Q: The target is a type II toxin-antitoxin system RelE/ParE family toxin from Bacillota.

Target sequence: MNNSYNISLTKKAEKFIKKQNRDTQKRIIKAIIELPEGDVKKLKGMDEIYRLRVGDFRVLFEKNDKELMIIIVEIGNRGQIYK

Starting nanobody, numbered sequentially along its chain: EVQLVESGGGLVQAGGSLRLSCVASGIDLKDRLMAWYRQPPGNERDWVATIGPGILKYADSVKGRFTVSRDNAKNTLYLQMNSLEPEDTATYYCWDPLLEIWGQGTLVTVSS

This is the structural model for those sequences.
Amino acid sequence: MNNSYNISLTKKAEKFIKKQNRDTQKRIIKAIIELPEGDVKKLKGMDEIYRLRVGDFRVLFEKNDKELMIIIVEIGNRGQIYK
Amino acid sequence: EVQLVESGGGLVQAGGSLRLSCVASGIDLKDRLMAWYRQPPGNERDWVATIGPGILKYADSVKGRFTVSRDNAKNTLYLQMNSLEPEDTATYYCWDPLLEIWGQGTLVTVSS
């Protein structure tokens, strides 16, 4: 149940999503809409900064529980482990 | 290949200043969330500071003394450390949380 948070994206995050193929866009957007659910981890020591994992992609976001706001700060590809 | 290379560490007297650099290659630091951590001898890595879009945060132990900044033209992240104390002695690392990539670290030793 993620419809209790207002979710916004930075321009950089939007641009990243738009560069992906259609299936990847759908997968990332679905995972974002479901926030704060999913493969979420709070980054050690950082206040209010979290990472959502979507396959090889990582979504960094700020979550403010008091204002019920999530800001998608950055999205990137972790890269291949076997590289 | 993505690499982060810290430099600027050294031996400094208490009350002194140092500026650390983290030069990035393979990624663009502009508007990127980045962090500094430090690892005191024999201890775990501790968070120091975070810089990102609309984000500038410091650990309580360094507030007012340390300043993080970046130079987009040089693709370099900086940590300006003033009023250094012996407790600031540590290896300092820059970190890219998105790719989970650490630099190699630069040693700062603050003598009394």

A: All structures and binding effects discussed here are inferred by computation, not measured.

Q: What does E100Y do in the binder's CDR3?

A: The mutant is about level with the start by the score, so it is not kept. Glu100 only grazes target Arg51 and Arg58, whereas tyrosine rests against Arg58. Elsewhere, binder Arg32 stops packing against target Glu74.

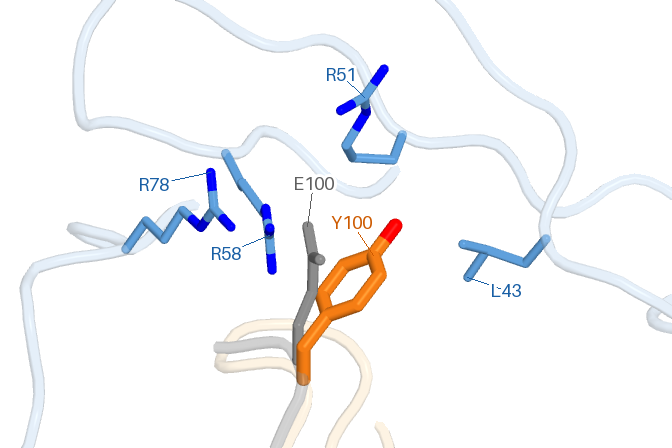
E100Y near target Arg51, Arg58 and Arg78, with the old side chain gray, the new one orange and target residues blue. Here and below, any dashes link polar atoms that lie close in one sampled model; the discussion ignores those that don't recur across predictions.

Q: How about L33T in CDR1 with P97R in CDR3?

A: The pair is predicted to diminish binding greatly. Leu33 covers target Met46, Ile49 and Val73, and Pro97 meets target Leu43 and Leu60. The mutant cannot be placed reliably, but polar and charged replacements probably suit this hydrophobic patch poorly.

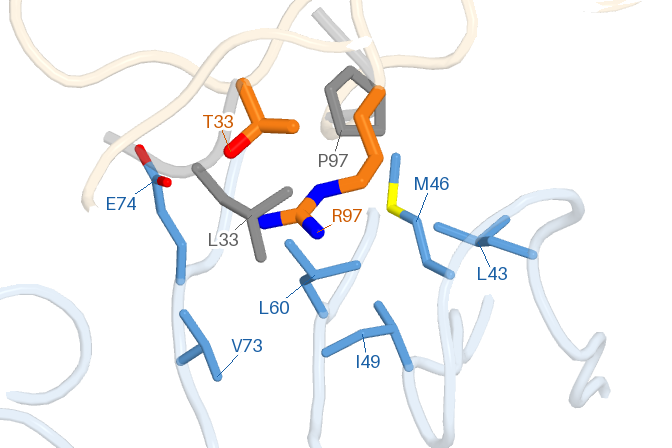
L33T and P97R by target Leu43, Met46, Ile49, Leu60 and Val73.

Q: And D31Y with A35I, both in CDR1?

A: This mutant is far inferior by the score. Asp31 lightly touches target Lys12, and Ala35 just reaches target Met46. Larger side chains may not fit, though with no dependable model of the complex, the cause stays uncertain.

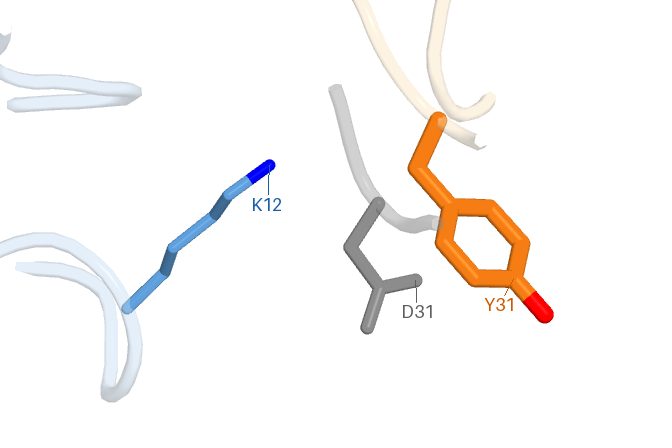
D31Y beside target Lys12.

Q: What follows from L98V and L99Y in CDR3?

A: They are predicted to diminish binding. Val98 retains leucine's contacts with target Leu60, Glu74 and Gly76 but loses Arg58 and Ile75. Tyr99 reaches target Ile81, where Leu99 only brushed Asn77. That gain may not offset valine's shorter reach and the packing lost at binder Trp47 and Pro53.

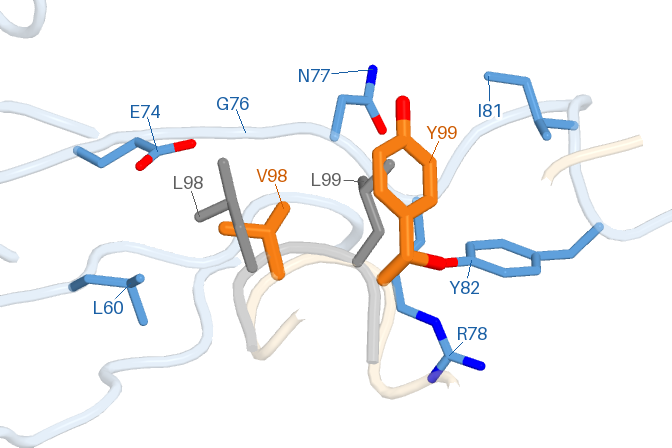
L98V and L99Y with target Leu60, Glu74, Gly76, Asn77 and Ile81.

Q: Does K57R in CDR2 change anything?

A: Predicted binding is essentially unchanged, and the start remains the best design so far. Like lysine, arginine forms a salt bridge with target Glu62 and a hydrogen bond to the backbone of target Asp47. Either positive side chain seems to serve.

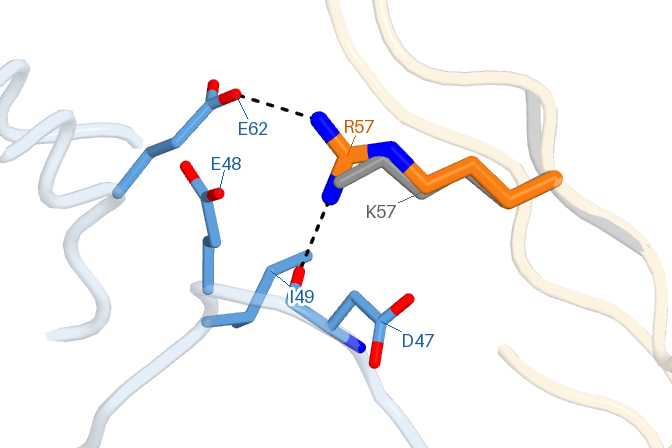
K57R near target Asp47 and Glu62.

Q: What about K30D in CDR1 with L98M in CDR3?

A: The mutant is superior by the score and becomes the best design so far. Lys30 had a backbone hydrogen bond to target Lys12, which Asp30 only skims in this model. Met98 keeps target Leu60, Glu74, Ile75 and Gly76 but loses Arg58, while binder Leu33 trades target Ile49 for Leu60. Replacing a positive charge with a negative one near Lys12 may help, but neither mutation is tested alone.

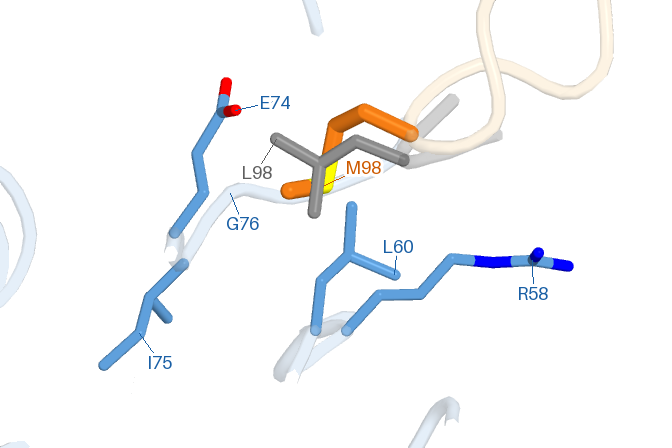
L98M among target Arg58, Leu60, Glu74, Ile75 and Gly76.

Q: On that background, how do M98I and E100P fare in CDR3?

A: Together they are predicted to boost binding, and both are carried forward. Ile98 sits against target Leu60, Glu74 and Gly76, giving up Ile75. Pro100 has no lasting contact, although Glu100 in the preceding design formed salt bridges with target Arg58 and Arg78.

Elsewhere, binder Glu44 pairs with target Lys44, binder Ile55 gains target Ile49 and Glu62, and binder Arg32 loses its salt bridge to target Glu74. Branched isoleucine and rigid proline might steady the loop, but the contacts alone do not explain the gain.

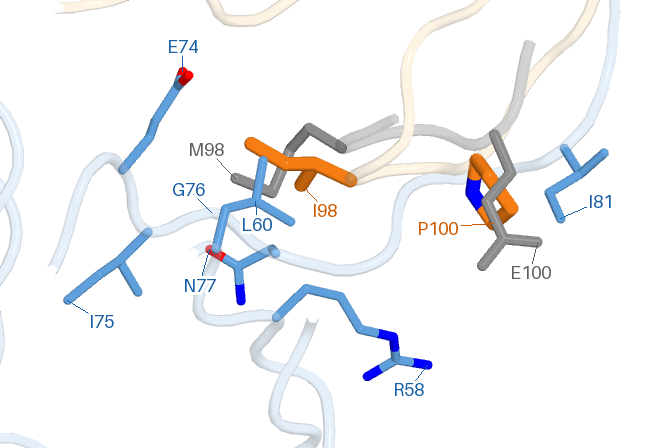
M98I and E100P with target Arg58, Leu60, Glu74 and Gly76.

Q: What happens with L99I and P100D in the same loop?

A: By the score, the result is inferior to the best design so far. Ile99 meets target Ile81, in place of leucine's light contacts with Asn77, Arg78 and Gly79, and Asp100 hardly reaches target Arg51. Losing proline's rigidity may cost more than these contacts return.

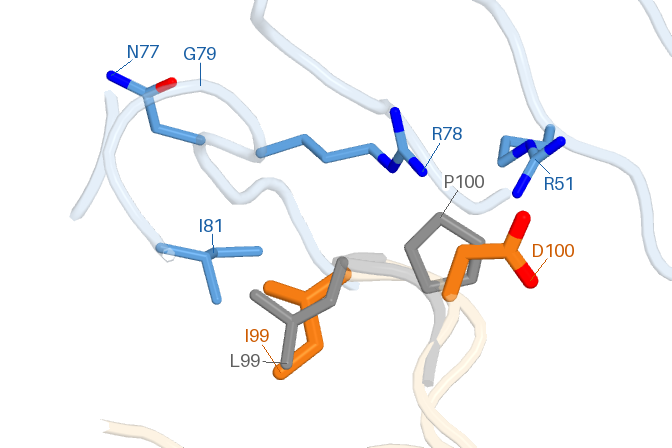
L99I and P100D near target Arg51, Gly79 and Ile81.

Q: And P53H in CDR2?

A: It is predicted to diminish binding. Pro53 lies against target Val73. Histidine keeps that contact, adds target Lys12 and Glu74, and hydrogen bonds to Glu74 and the Val73 backbone. The added contacts do not account for the decline; perhaps proline holds a useful loop shape.

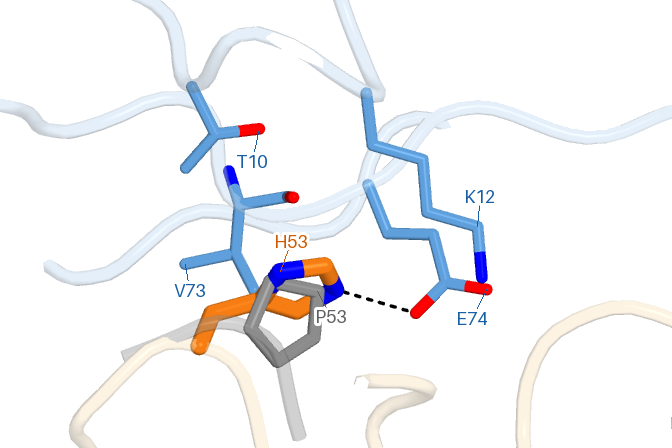
P53H beside target Thr10, Lys12, Val73 and Glu74.

Q: How does D31N in CDR1 do alongside P100H in CDR3?

A: That mutant is inferior by the score. Asn31 preserves the backbone hydrogen bond to target Lys12, and His100, like proline, finds no stable partner. The contacts give no explanation, though the loss of negative charge near Lys12 or of loop stiffness could matter.

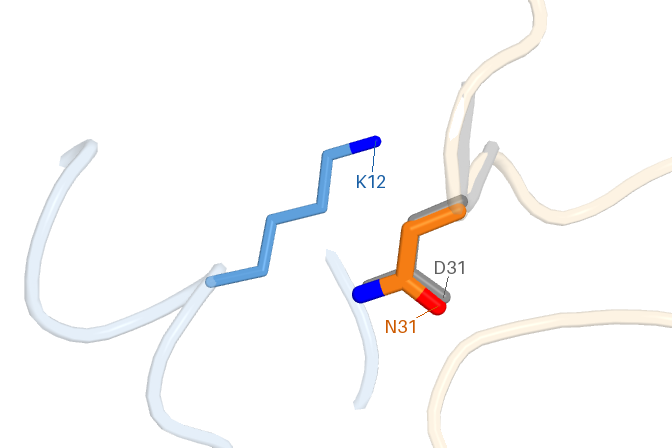
D31N next to target Lys12.

Q: What of D31E in CDR1 with L99A in CDR3?

A: The combination is predicted to diminish binding. Glu31 keeps both the charge and the backbone hydrogen bond to target Lys12. Ala99 gains a hydrogen bond between its backbone and that of target Gly79, which leucine only grazed. Either the longer acid or the loss of leucine's bulk could be responsible.

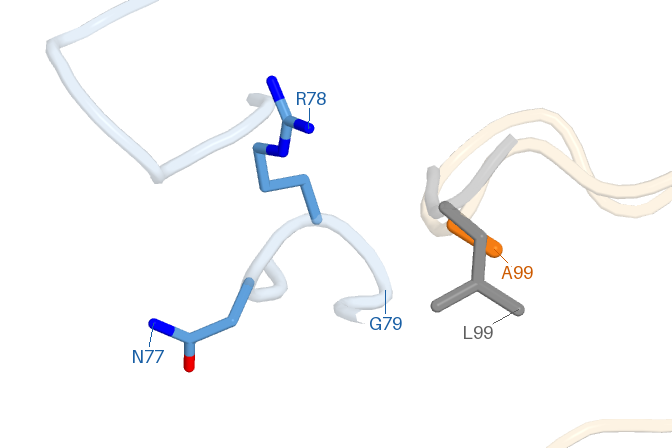
L99A by target Asn77, Arg78 and Gly79.

Q: What do I55L in CDR2 and I98L in CDR3 give?

A: They give a mutant that is inferior by the score. Leu55 holds on to target Ile49 but loses Glu62 and Val73. Leu98 keeps target Leu60 and Glu74 and exchanges Gly76 for Arg58. Both mutations preserve size, which suggests that branching matters at one site or both.

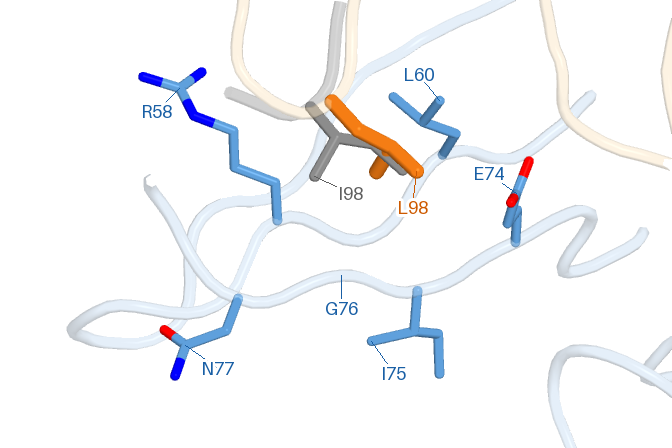
I98L, from the double mutant, with target Arg58, Leu60, Glu74 and Gly76.

Q: And I98L alone?

A: It too is predicted to diminish binding. Leucine contacts target Leu60, Glu74 and Gly76, as isoleucine does, and adds Ile75, so lost contacts are no explanation. This mutant isolates a preference for isoleucine over leucine here, possibly because branching near the backbone restrains CDR3.

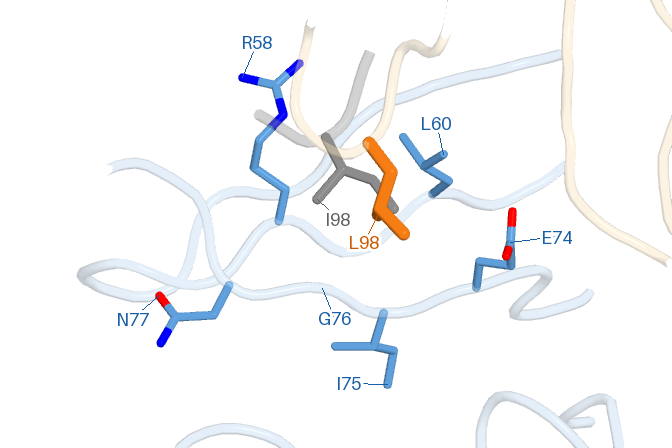
I98L alone among target Leu60, Glu74, Ile75 and Gly76.

Q: How about I98V with L99F?

A: This mutant is far inferior by the score. Val98 keeps target Leu60 and Gly76 but loses Glu74, while Phe99 settles against target Gly79 with a hydrogen bond between their backbones. Valine may be too short despite its branching, or the ring too bulky. The earlier mutant with Val98 also had an aromatic residue at 99, so the effects cannot be separated.

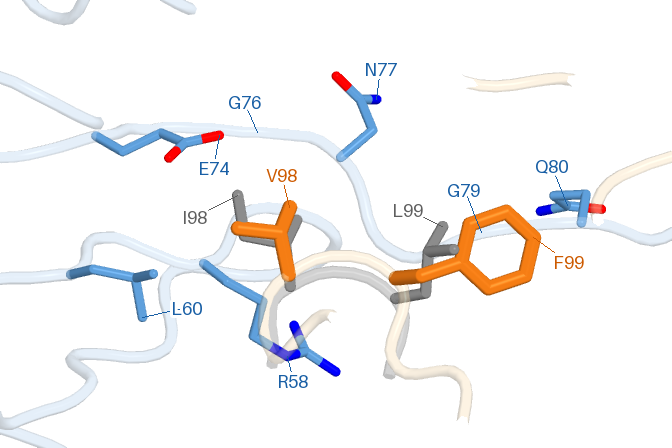
I98V and L99F near target Leu60, Glu74, Gly76 and Gly79.

Q: What is the effect of R32Y in CDR1 with I55V in CDR2?

A: The pair is predicted to diminish binding sharply. Arg32 only brushes target Lys12 and Glu74, whereas Ile55 fits against target Ile49, Glu62 and Val73. No trustworthy arrangement emerges for the mutant, so reduced packing at 55 and a poorly accommodated ring at 32 are only possibilities.

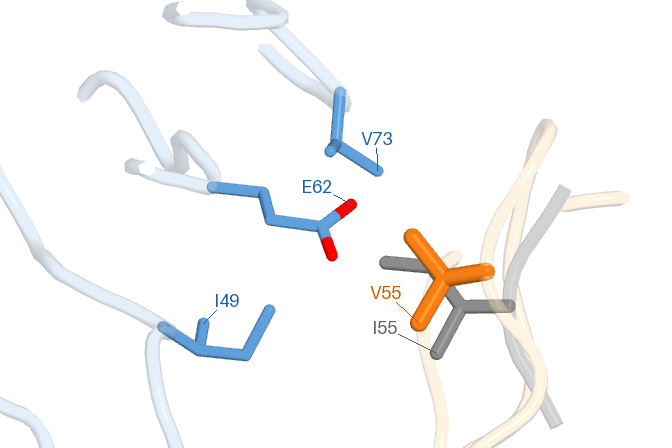
I55V with target Ile49, Glu62 and Val73.

Q: And R32G with A35V in CDR1?

A: The mutant comes out inferior by the score. Gly32 stays at the fringe of the interface, and Val35 presses on target Met46, which alanine scarcely reached. Binder Asp30 and Asp31 switch from backbone hydrogen bonds to salt bridges with target Lys12, and binder Lys57 loses its hydrogen bond to target Asp47. Glycine may loosen the loop, or valine may shift the fit.

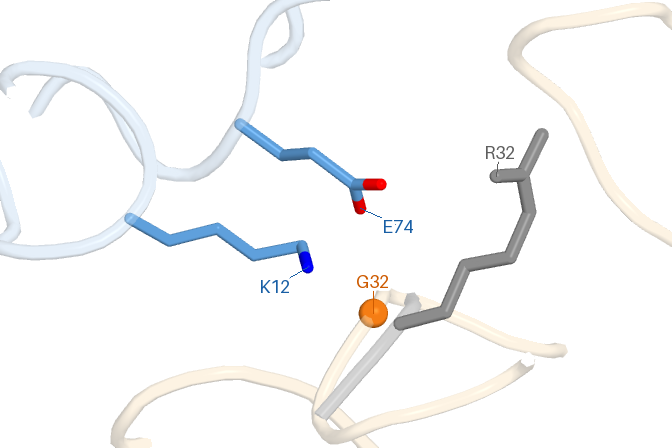
R32G beside target Lys12 and Glu74.

Q: What does L33F do in CDR1?

A: It is predicted to boost binding and joins the best design so far. In the preceding design, Leu33 packs against only target Leu60. Phenylalanine spans target Leu43, Met46, Ile49 and Leu60 while keeping the backbone hydrogen bond to Glu74. The larger ring probably fills this hydrophobic patch more completely, outweighing the contact lost between binder Ile55 and target Glu62.

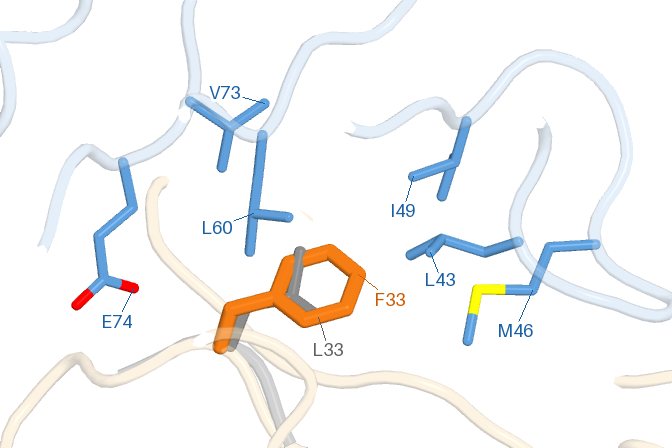
L33F among target Leu43, Met46, Ile49, Leu60 and Glu74.

Q: With Phe33 in place, how does I55L fare in CDR2?

A: The score is about the same, and Ile55 stays. Isoleucine touches target Val73, while leucine leans on target Ile49 and Glu62 instead, apparently an even trade.

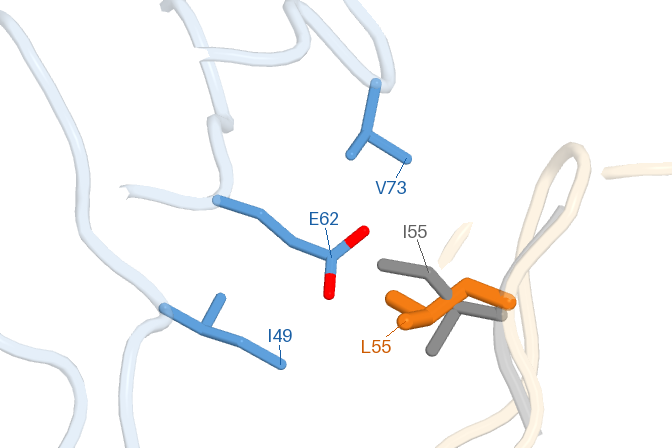
I55L near target Ile49, Glu62 and Val73.

Q: Which design is best overall?

A: The one carrying K30D, L33F, L98I and E100P, which is far superior to the start by the score and has a confidently predicted interface.

Its sequence: EVQLVESGGGLVQAGGSLRLSCVASGIDLDDRFMAWYRQPPGNERDWVATIGPGILKYADSVKGRFTVSRDNAKNTLYLQMNSLEPEDTATYYCWDPILPIWGQGTLVTVSS

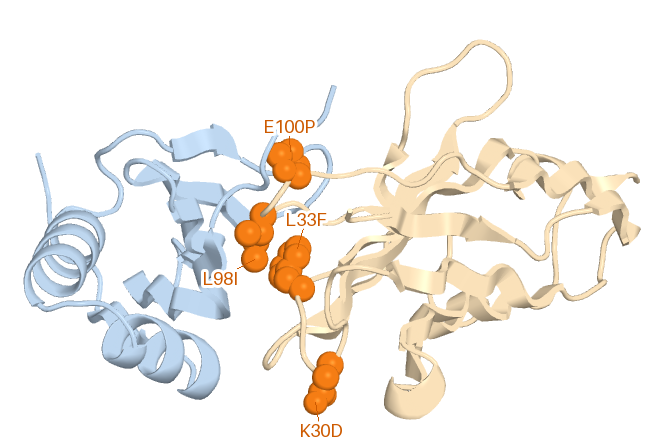
The final complex, with the target pale blue, the binder pale orange and the side chains changed from the start as orange spheres.

Q: What does this target want from a binder?

A: The predictions favor hydrophobic cover over target Leu43, Met46, Ile49 and Leu60. The binder supplies it with an aromatic Phe33, supported by Tyr37, Trp47, Trp95 and Pro97. Isoleucine is preferred to leucine at binder position 98. Near target Val73, proline is preferred to histidine at binder position 53, while 55 accepts isoleucine or leucine.

Around that core, the favored design matches charges: lysine at binder position 57, where arginine also serves, faces target Glu62, and binder Glu44 faces target Lys44. Binder Asp30 and Asp31 make backbone hydrogen bonds to target Lys12. In CDR3, Leu99 meets the backbone of target Gly79 and Pro100 may provide stiffness, though neither is tested alone.

The predictions argue against polar replacements at binder positions 33 and 97 together. They also disfavor the combinations that enlarge Ala35, replace Arg32, or pair Val98 with an aromatic residue at 99. Extra contacts alone are no sign of stronger predicted binding.